The target was a DUF7739 domain-containing protein from Actinomycetes, and the sequence used may be just one domain of it. The site combined a stretch of β-strand with a neighbouring helical surface and the loop leading from helix to strand.

Target sequence: MSWTISNGTTEIRRSYSSIDYLGQQIARVLKGSDWRTVSPLFARRTDCYFDVSPRDAGRMASSLRKAAGHRLMPPDWAKLAAELANAAQCAAASRQPWEWR

Starting nanobody: DVQLVESGGGLVQAGGSLRLSCAASGFTLSGFFMYWGRQAPGKGREWVSGIHSDVDLKAYAKSVKGRFTISRDNAKNTLYLQMNNLKPEDTALYYCARSKNWLSDDTYWGQGTQVTVSS

The two are predicted to dock like this:
């Protein structure tokens, strides 16, 4: 099972397990409001689709970028976090919902 | 006392629309994860749609995505479900629920409002 993550322009396809592992890595390096902002992406029902508003996708992009740049973030997971941050930022900039299917 | 009171149900023809409301009292909606569930006769409860407490993240069961829209009005302490393009299989008792967190199977449920979709 995999997520298809779309901002209306590009798609990212990643397995449920890859996204779960990413969430675990981000939880180790983010604190407080940054973690609370992105944690809904990683603690959701797998039998559903969800949308994030452009405004909150932009907030998530900022927090995901902090995780990607953290000195304790493993390089492969840092790359995925940055890819998600870029996709979320594009959704915000184009005023499109950020969709996970 | 925590209460959830659903309204807006009724009889509608297939293809029609209804908007359900869930008036909350005894707590502030914005502090909780809120969702709609439904139960058709002779079936178990089915999760339908949920909305996150702090971010505008809205989730939908695959069977209703694109037809149903969840929303909340924090000033009125009310949760909504806009249901469009209704189908006979949407016939059910619809109820709203409050949960402590996104992962919890918790907790308070309203009494429900009946939605009946005729073909």
């Amino acid at each position: 099972m995999s997520w298809t993550i779309s901002n209306g322009t590009t798609e990212i396809r990643r397995s449920y397990s890859s996204i779960d592992y990413l969430g675990q890595q981000i939880a180790r390096v983010l604190k407080g409001s940054d973690w609370r902002t992105v944690s809904p992406l990683f603690a959701r029902r797998t039998d559903c689709y969800f949308d994030v508003s452009p405004r909150d996708a932009g907030r998530m992009a900022s927090s995901l970028r902090k995780a990607a740049g953290h000195r304790l973030m493993p390089p492969d997971w840092a790359k995925l976090a940055a890819e998600l941050a870029n996709a979320a930022q594009c959704a915000a900039a184009s005023r499109q919902p950020w969709e996970w299917r | 006392d925590v209460q959830l009171v659903e309204s807006g149900g009724g009889l509608v023809q297939a293809g029609g629309s209804l908007r359900l409301s869930c008036a909350a009292s005894g707590f502030t909606l914005s502090g909780f994860f809120m969702y709609w569930g439904r139960q058709a006769p002779g079936k178990g409860r089915e999760w339908v749609s949920g909305i996150h407490s702090d971010v505008d993240l809205k989730a939908y069961a695959k069977s209703v995505k694109g037809r149903f829209t969840i929303s909340r009005d924090n000033a009125k302490n009310t949760l909504y479900l806009q249901m469009n393009n209704l189908k006979p299989e949407d016939t059910a008792l619809y109820y709203c629920a409050r949960s402590k967190n996104w992962l919890s199977d918790d907790t308070y449920w309203g009494q429900g409002t009946q939605v009946t979709v005729s073909s």

All structures and outcomes here come from a structural model, so they are plausible predictions that have not been checked by experiment. Numbering runs sequentially along each chain, not by an antibody scheme, and every swap is in the binder.

At the start, binder D56, K58 and Y60 paired backbone to backbone with target S53, D51 and Y49, respectively. CDR2 side chains gathered around target P40, while CDR3 reached the loop at target A43 and R44. This design was the first baseline, meaning the best so far, from which variants were made and against which they were judged.

The first variant combined A59S, W102S and L103S. In CDR3, W102 had rested on target A43 and R44, with L103 grazing A43; in CDR2, A59 had skimmed target C48, Y49 and F50. Predicted binding was greatly reduced, and the model found no reliable pose. Trading large nonpolar side chains for serines probably removed useful packing, although A59S may have contributed.

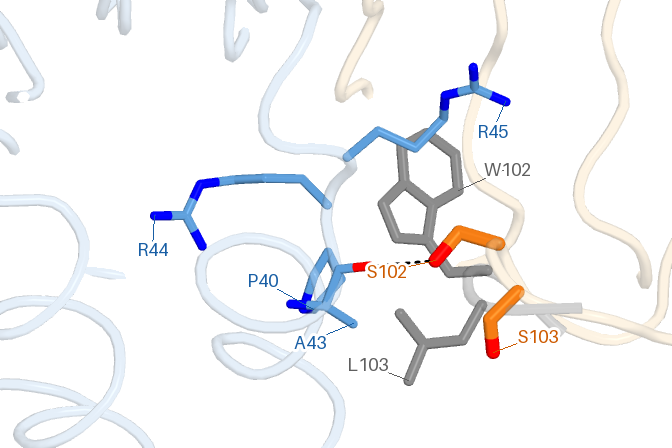
W102S and L103S are shown near target P40, A43, R44 and R45, with old side chains gray, new ones orange and target residues blue. The close-ups each come from a single predicted structure, whose polar contacts are dashed; the text follows the consensus of the predictions, so the two can differ.

Next came D56K, L57F and A59G, all in CDR2. Binder D56 had hydrogen-bonded through its backbone to target S53 and D56, L57 had nestled against target P40, F50 and V52, and A59 had lightly met the strand. The result was a large reduction in predicted binding. No dependable complex emerged; possibly phenylalanine fitted the leucine's space poorly, or glycine loosened the paired backbone.

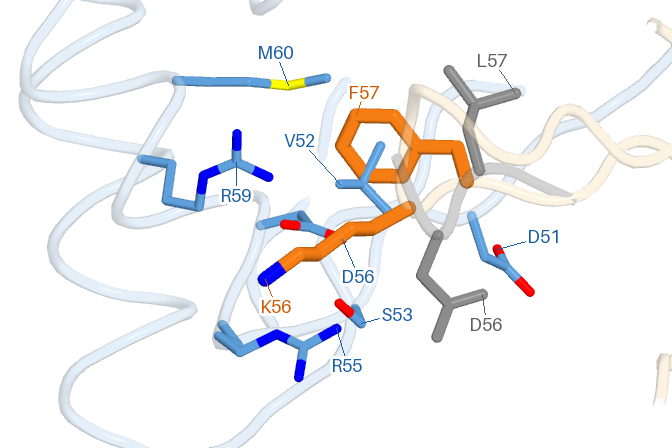
L57F and D56K are overlaid on the earlier pose near target V52, S53 and D56.

D54T, V55A and D56L changed consecutive CDR2 residues. D54 had brushed target R59, V55 had covered target P40 and D56, and binder D56 had lain against target S53. Predicted binding fell sharply. The binder could not be placed with confidence, but lost nonpolar coverage from shrinking the valine was one plausible cause.

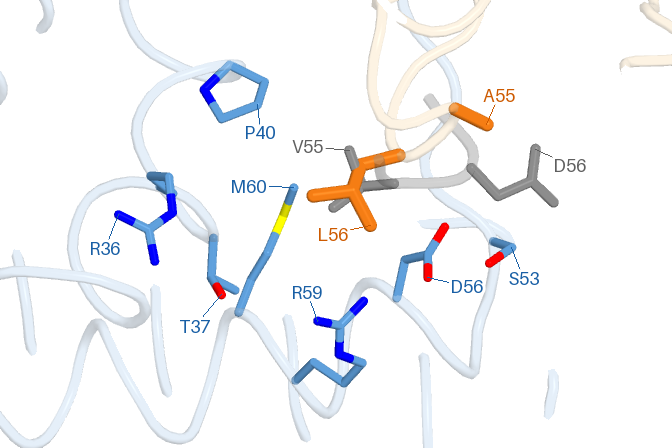
D56L and V55A appear with target T37, P40, S53 and D56.

Another variant carried D56I, W102R and L103F, replacing the aspartate paired with target S53 and the CDR3 residues beside target A43. It greatly reduced predicted binding and left the pose unresolved. Arginine may have been repelled near target R44 and R45, though losing the aspartate could have mattered as much.

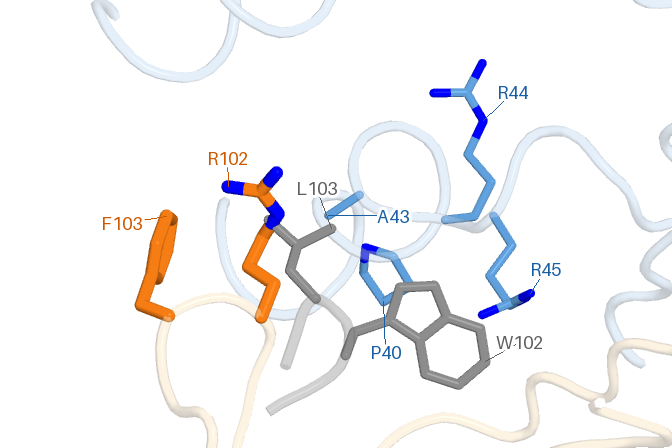
W102R and L103F are superimposed on the earlier pose beside target A43, R44 and R45.

H52A, K58G and L103V each shortened a side chain. H52 had leaned on target P40, K58 had paired with the backbone of target D51, and L103 had just reached target A43. Predicted binding was much weaker, with no trustworthy arrangement to inspect. Glycine can make the same backbone bonds as lysine, but its flexibility may have made strand pairing more costly.

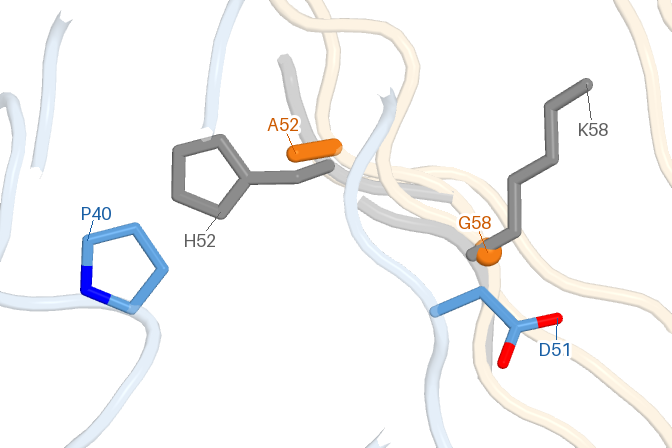
H52A and K58G are laid onto the earlier pose with target P40 and D51.

With H52F, D56F and L103R, the residues replaced were those meeting target P40, S53 and, faintly, A43. A steep drop in predicted binding followed. The model settled on no clear pose, so crowding by the new CDR2 rings and an unwelcome positive charge near the target's arginines remained guesses.

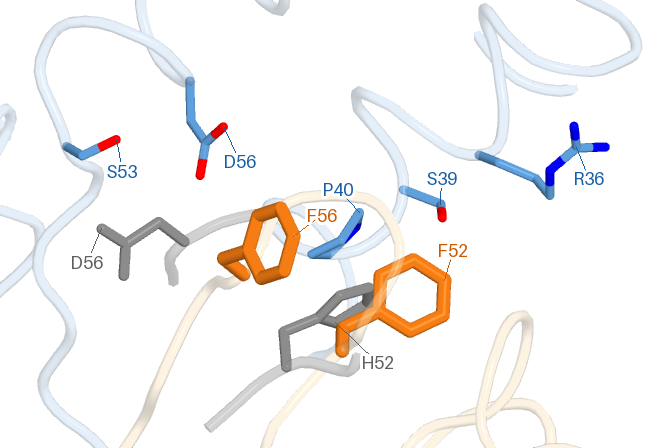
D56F and H52F are drawn with target S39, P40, S53 and D56.

H52I and D56T put β-branched residues in place of the histidine on target P40 and the aspartate on target S53. This pair reduced predicted binding heavily. No reliable contacts were available to explain it, although branching close to the backbone might have disturbed the shape of CDR2.

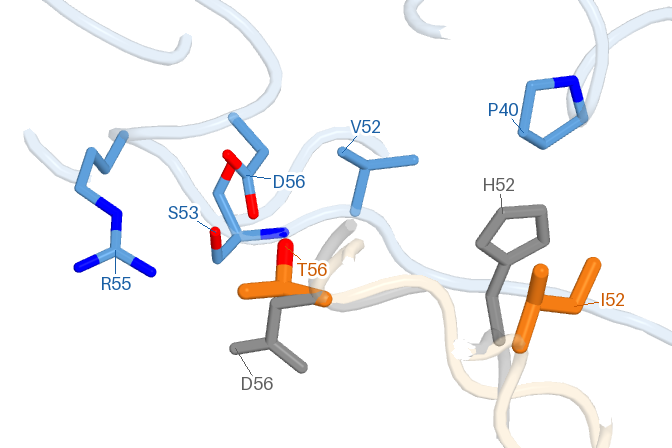
D56T and H52I are overlaid on the earlier pose near target P40, V52 and S53.

D56Y, L57I and A59D altered the segment running along the target strand, where binder D56 had met target S53, L57 had touched target P40, F50 and V52, and A59 had made only glancing contact. Predicted binding was far lower, and the docking was uncertain. A charge beside target F50 or a differently shaped side chain at binder position 57 could have been costly. The starting design remained the baseline.

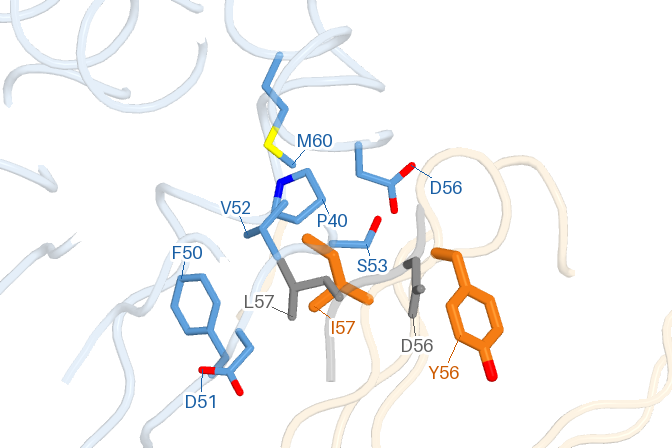
L57I and D56Y appear among target P40, F50, V52 and S53.

Then came D54G, W102E and L103F. D54 had been at the fringe of target R59, W102 had lain on target A43 and R44, and L103 had scarcely reached A43. Predicted binding improved, and all three swaps entered the baseline. E102 formed a salt bridge with target R44 and packed against R45, F103 took over the contacts with target A43 and R44, and binder V55 gained target M60. The glutamate probably suited this basic loop while the neighbouring ring preserved aromatic packing, and glycine may have eased the CDR2 turn. Their separate contributions were not isolated.

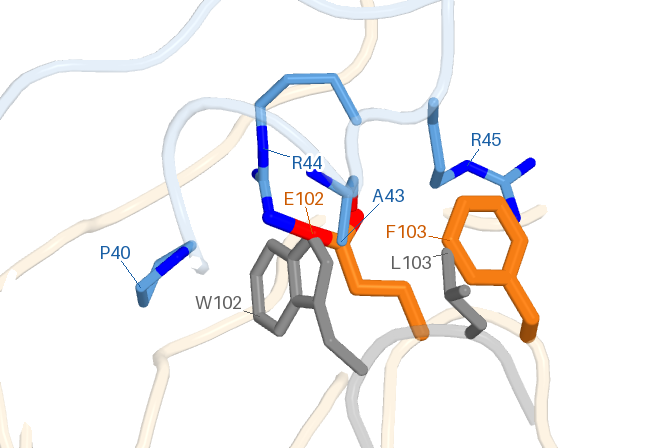
W102E and L103F are shown against target P40, A43, R44 and R45.

On that background, H52S and K58R changed the histidine beside target P40 and the lysine paired with target D51. The pair improved predicted binding and was carried forward. S52 only grazed target P40, and R58 kept the backbone bond. Meanwhile E102 gained packing on target P40 and A43, and F103 on target F42. A smaller residue at binder position 52 may have let CDR3 settle against the helix, but smallness was no guarantee, given the earlier variant containing H52A.

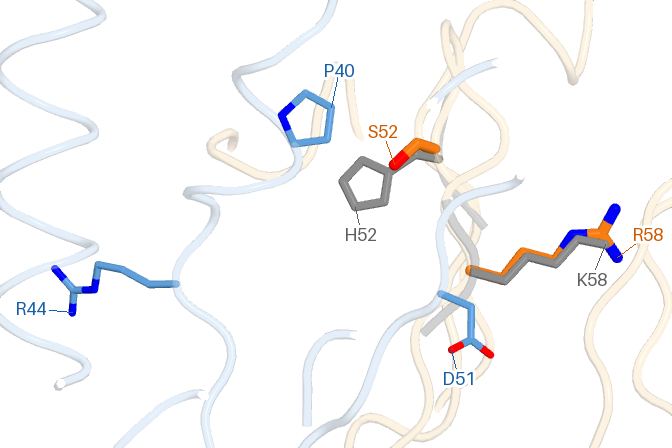
K58R and H52S are drawn with target P40, R44 and D51.

D56F, L57E and E102F replaced the aspartate at target S53, the leucine against target P40, F50 and V52, and the glutamate now on target P40 and A43. Predicted binding was severely reduced. There was no convincing pose, and pushing a carboxylate into the leucine's nonpolar surroundings was a likely contributor, since burying a charge means stripping away its water.

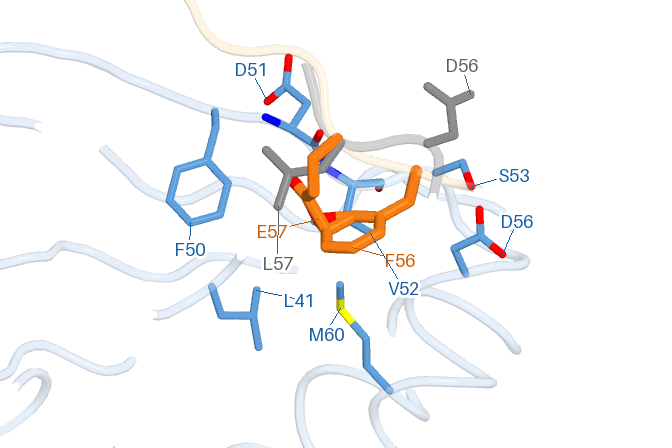
L57E and D56F are placed on the earlier pose near target L41, F50, V52 and S53.

G54T was tried with F103I. By then G54 made a backbone hydrogen bond to target R59, and F103 covered target S39, F42 and A43. The loss in predicted binding was large. T54 bonded instead to the backbone of target R36, I103 lay against target R44, and framework K62 moved from target Y49 to C48. These changes suggested that the whole binder had shifted, perhaps because it lost the flexible turn, the aromatic contact or both.

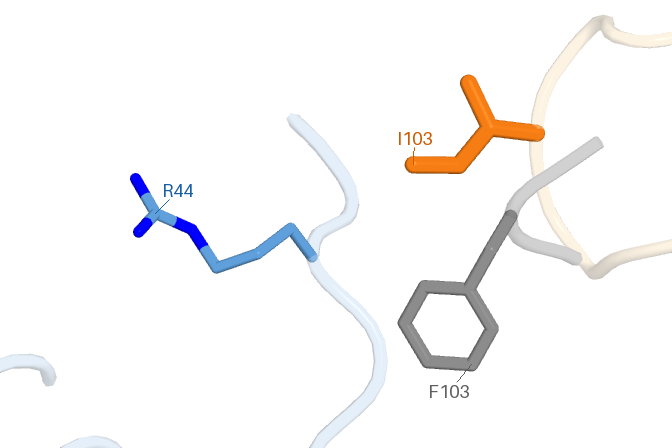
F103I is shown by target R44, with the old binder laid onto the new pose.

D56E and R58K both preserved charge, at positions whose backbones paired with target S53 and D51. Predicted binding dropped a long way. K58 retained its pairing, but E56 kept only the backbone bond to target D56 and lost target S53. In CDR3, E102 also came off target P40 and F103 off target F42. Side-chain length and shape apparently mattered even where contacts ran mainly through the backbone.

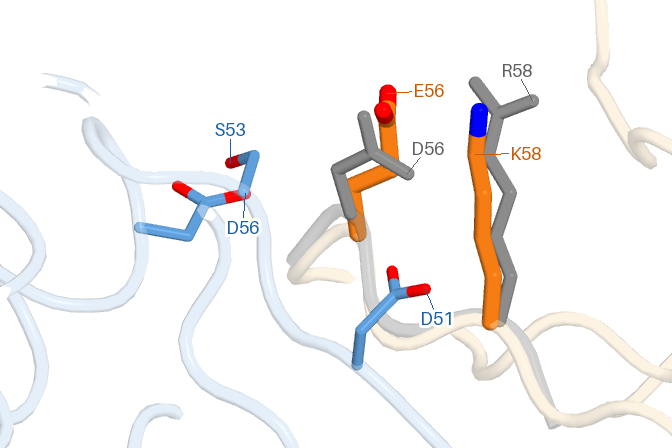
D56E and R58K appear alongside target D51, S53 and D56.

L29I in CDR1 and T107V in CDR3 involved residues with no persistent target contact. Predicted binding was improved, making this the new baseline. Neither new side chain engaged the target, so contacts did not explain the gain; an effect on the binder's own loop packing was possible.

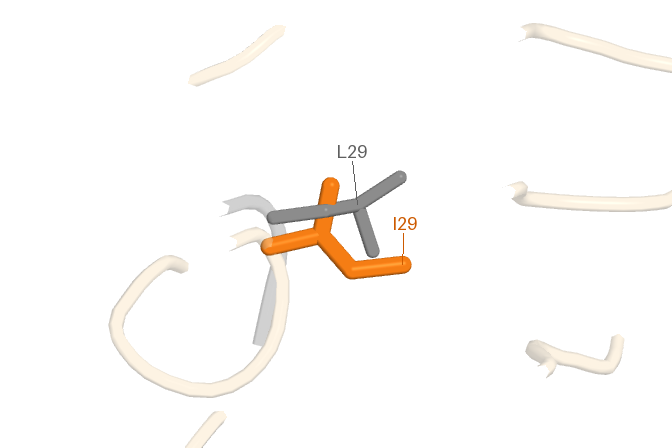
L29I is shown with no target residue close enough to draw.

G31D and F33Y in CDR1, together with K100E in CDR3, also replaced residues lacking a steady hold on the target. Predicted binding was essentially unchanged, and the baseline stayed. Y33 just brushed target R45, while neither acidic residue found a partner on the target, which may be why the extra negative charge brought no evident benefit.

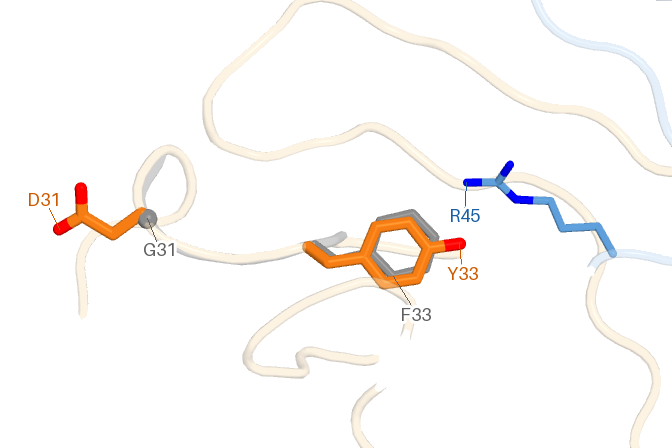
F33Y and G31D are drawn with target R45.

G31D was then paired with S99A in CDR3, where the serine, like the glycine, had made no lasting target contact. This combination reduced predicted binding. The replacements made none either, leaving the cause unclear, though altered loop conformation was conceivable.

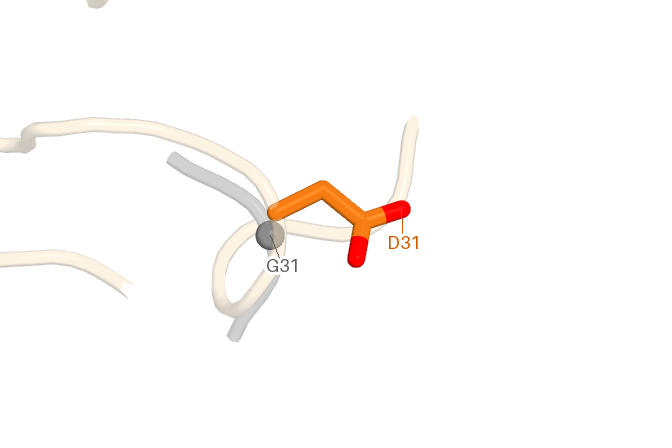
G31D is pictured without target residues, none being near enough.

S30Y and G31D changed adjacent CDR1 residues that had stood clear of the interface. Predicted binding was reduced. Y30 grazed target R59, R58 gained a salt bridge with target D51, and framework W47 met target R45. However, binder D56 lost packing on target S53 and approached the like-charged target D56, K62 lost its backbone bond with target D47, and E102 left target P40. The losses and repulsion seemingly outweighed the new contacts.

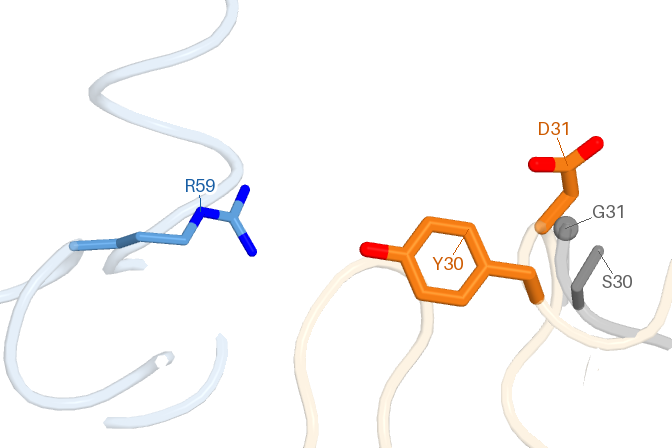
S30Y and G31D appear with target R59.

R58K and F103D replaced the arginine paired with target D51 and the ring lying on target S39, F42 and A43. Together they greatly reduced predicted binding. K58 held the backbone bond, but D103 made only marginal contact with target R44, and E102 lost target P40. A short, charged side chain was probably a poor substitute on that surface, although R58K had also appeared in an earlier large loss.

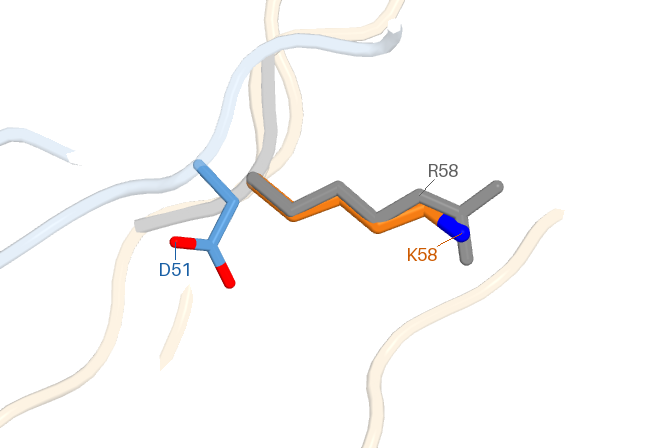
R58K is shown next to target D51.

L57F and F103Y enlarged the leucine set among target P40, L41, F50 and V52 and added a hydroxyl to the ring on target S39, F42 and A43. Predicted binding was strongly reduced, and the model gave no credible placement. Crowding at binder position 57 would fit both variants containing L57F, but the hydroxyl could also have been responsible.

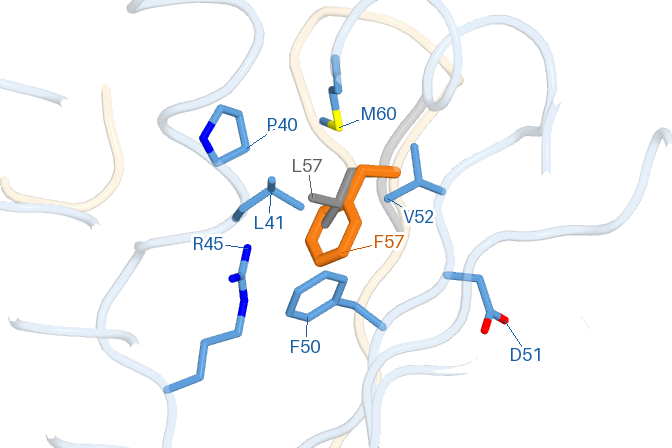
L57F is overlaid on the earlier pose among target P40, L41, F50 and V52.

The best design overall therefore carried L29I, H52S, D54G, K58R, W102E, L103F and T107V. Its predicted binding was greatly improved over the start, and its interface was modelled with confidence.

Final sequence: DVQLVESGGGLVQAGGSLRLSCAASGFTISGFFMYWGRQAPGKGREWVSGISSGVDLRAYAKSVKGRFTISRDNAKNTLYLQMNNLKPEDTALYYCARSKNEFSDDVYWGQGTQVTVSS

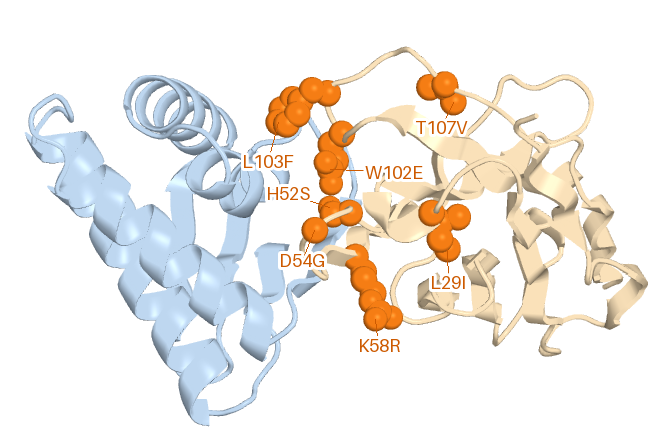
The whole final complex is shown with the target pale blue, the binder pale orange and side chains that differ from the start as orange spheres.

For this target, the predictions favored a binder that paired along the exposed strand, with binder D56, R58, Y60 and K62 bonding to the backbones of target S53, D51, Y49 and D47. Beside that pairing, they favored medium-sized aliphatic side chains: V55 against target T37, P40, D56 and M60, and L57 against target P40, L41, F50 and V52. The framework contributed too, with W47 on target C48 and K65 on target Y49. The preferred combination also had a small serine at binder position 52, glycine at 54, and glutamate followed by phenylalanine at 102 and 103, covering the target surface from S39 to A43. Away from the interface, binder I29 and V107 were favored as a pair.

The predictions went against every variant that replaced binder D56 or L57, even conservatively, and every one that exchanged F103 once it was in place. Adding an acidic residue to CDR1 brought no predicted gain. Since swaps always came in groups, these preferences are best read as support for that combination of strand pairing, snug aliphatic packing and an aromatic contact on the helix, with less certainty about any single residue.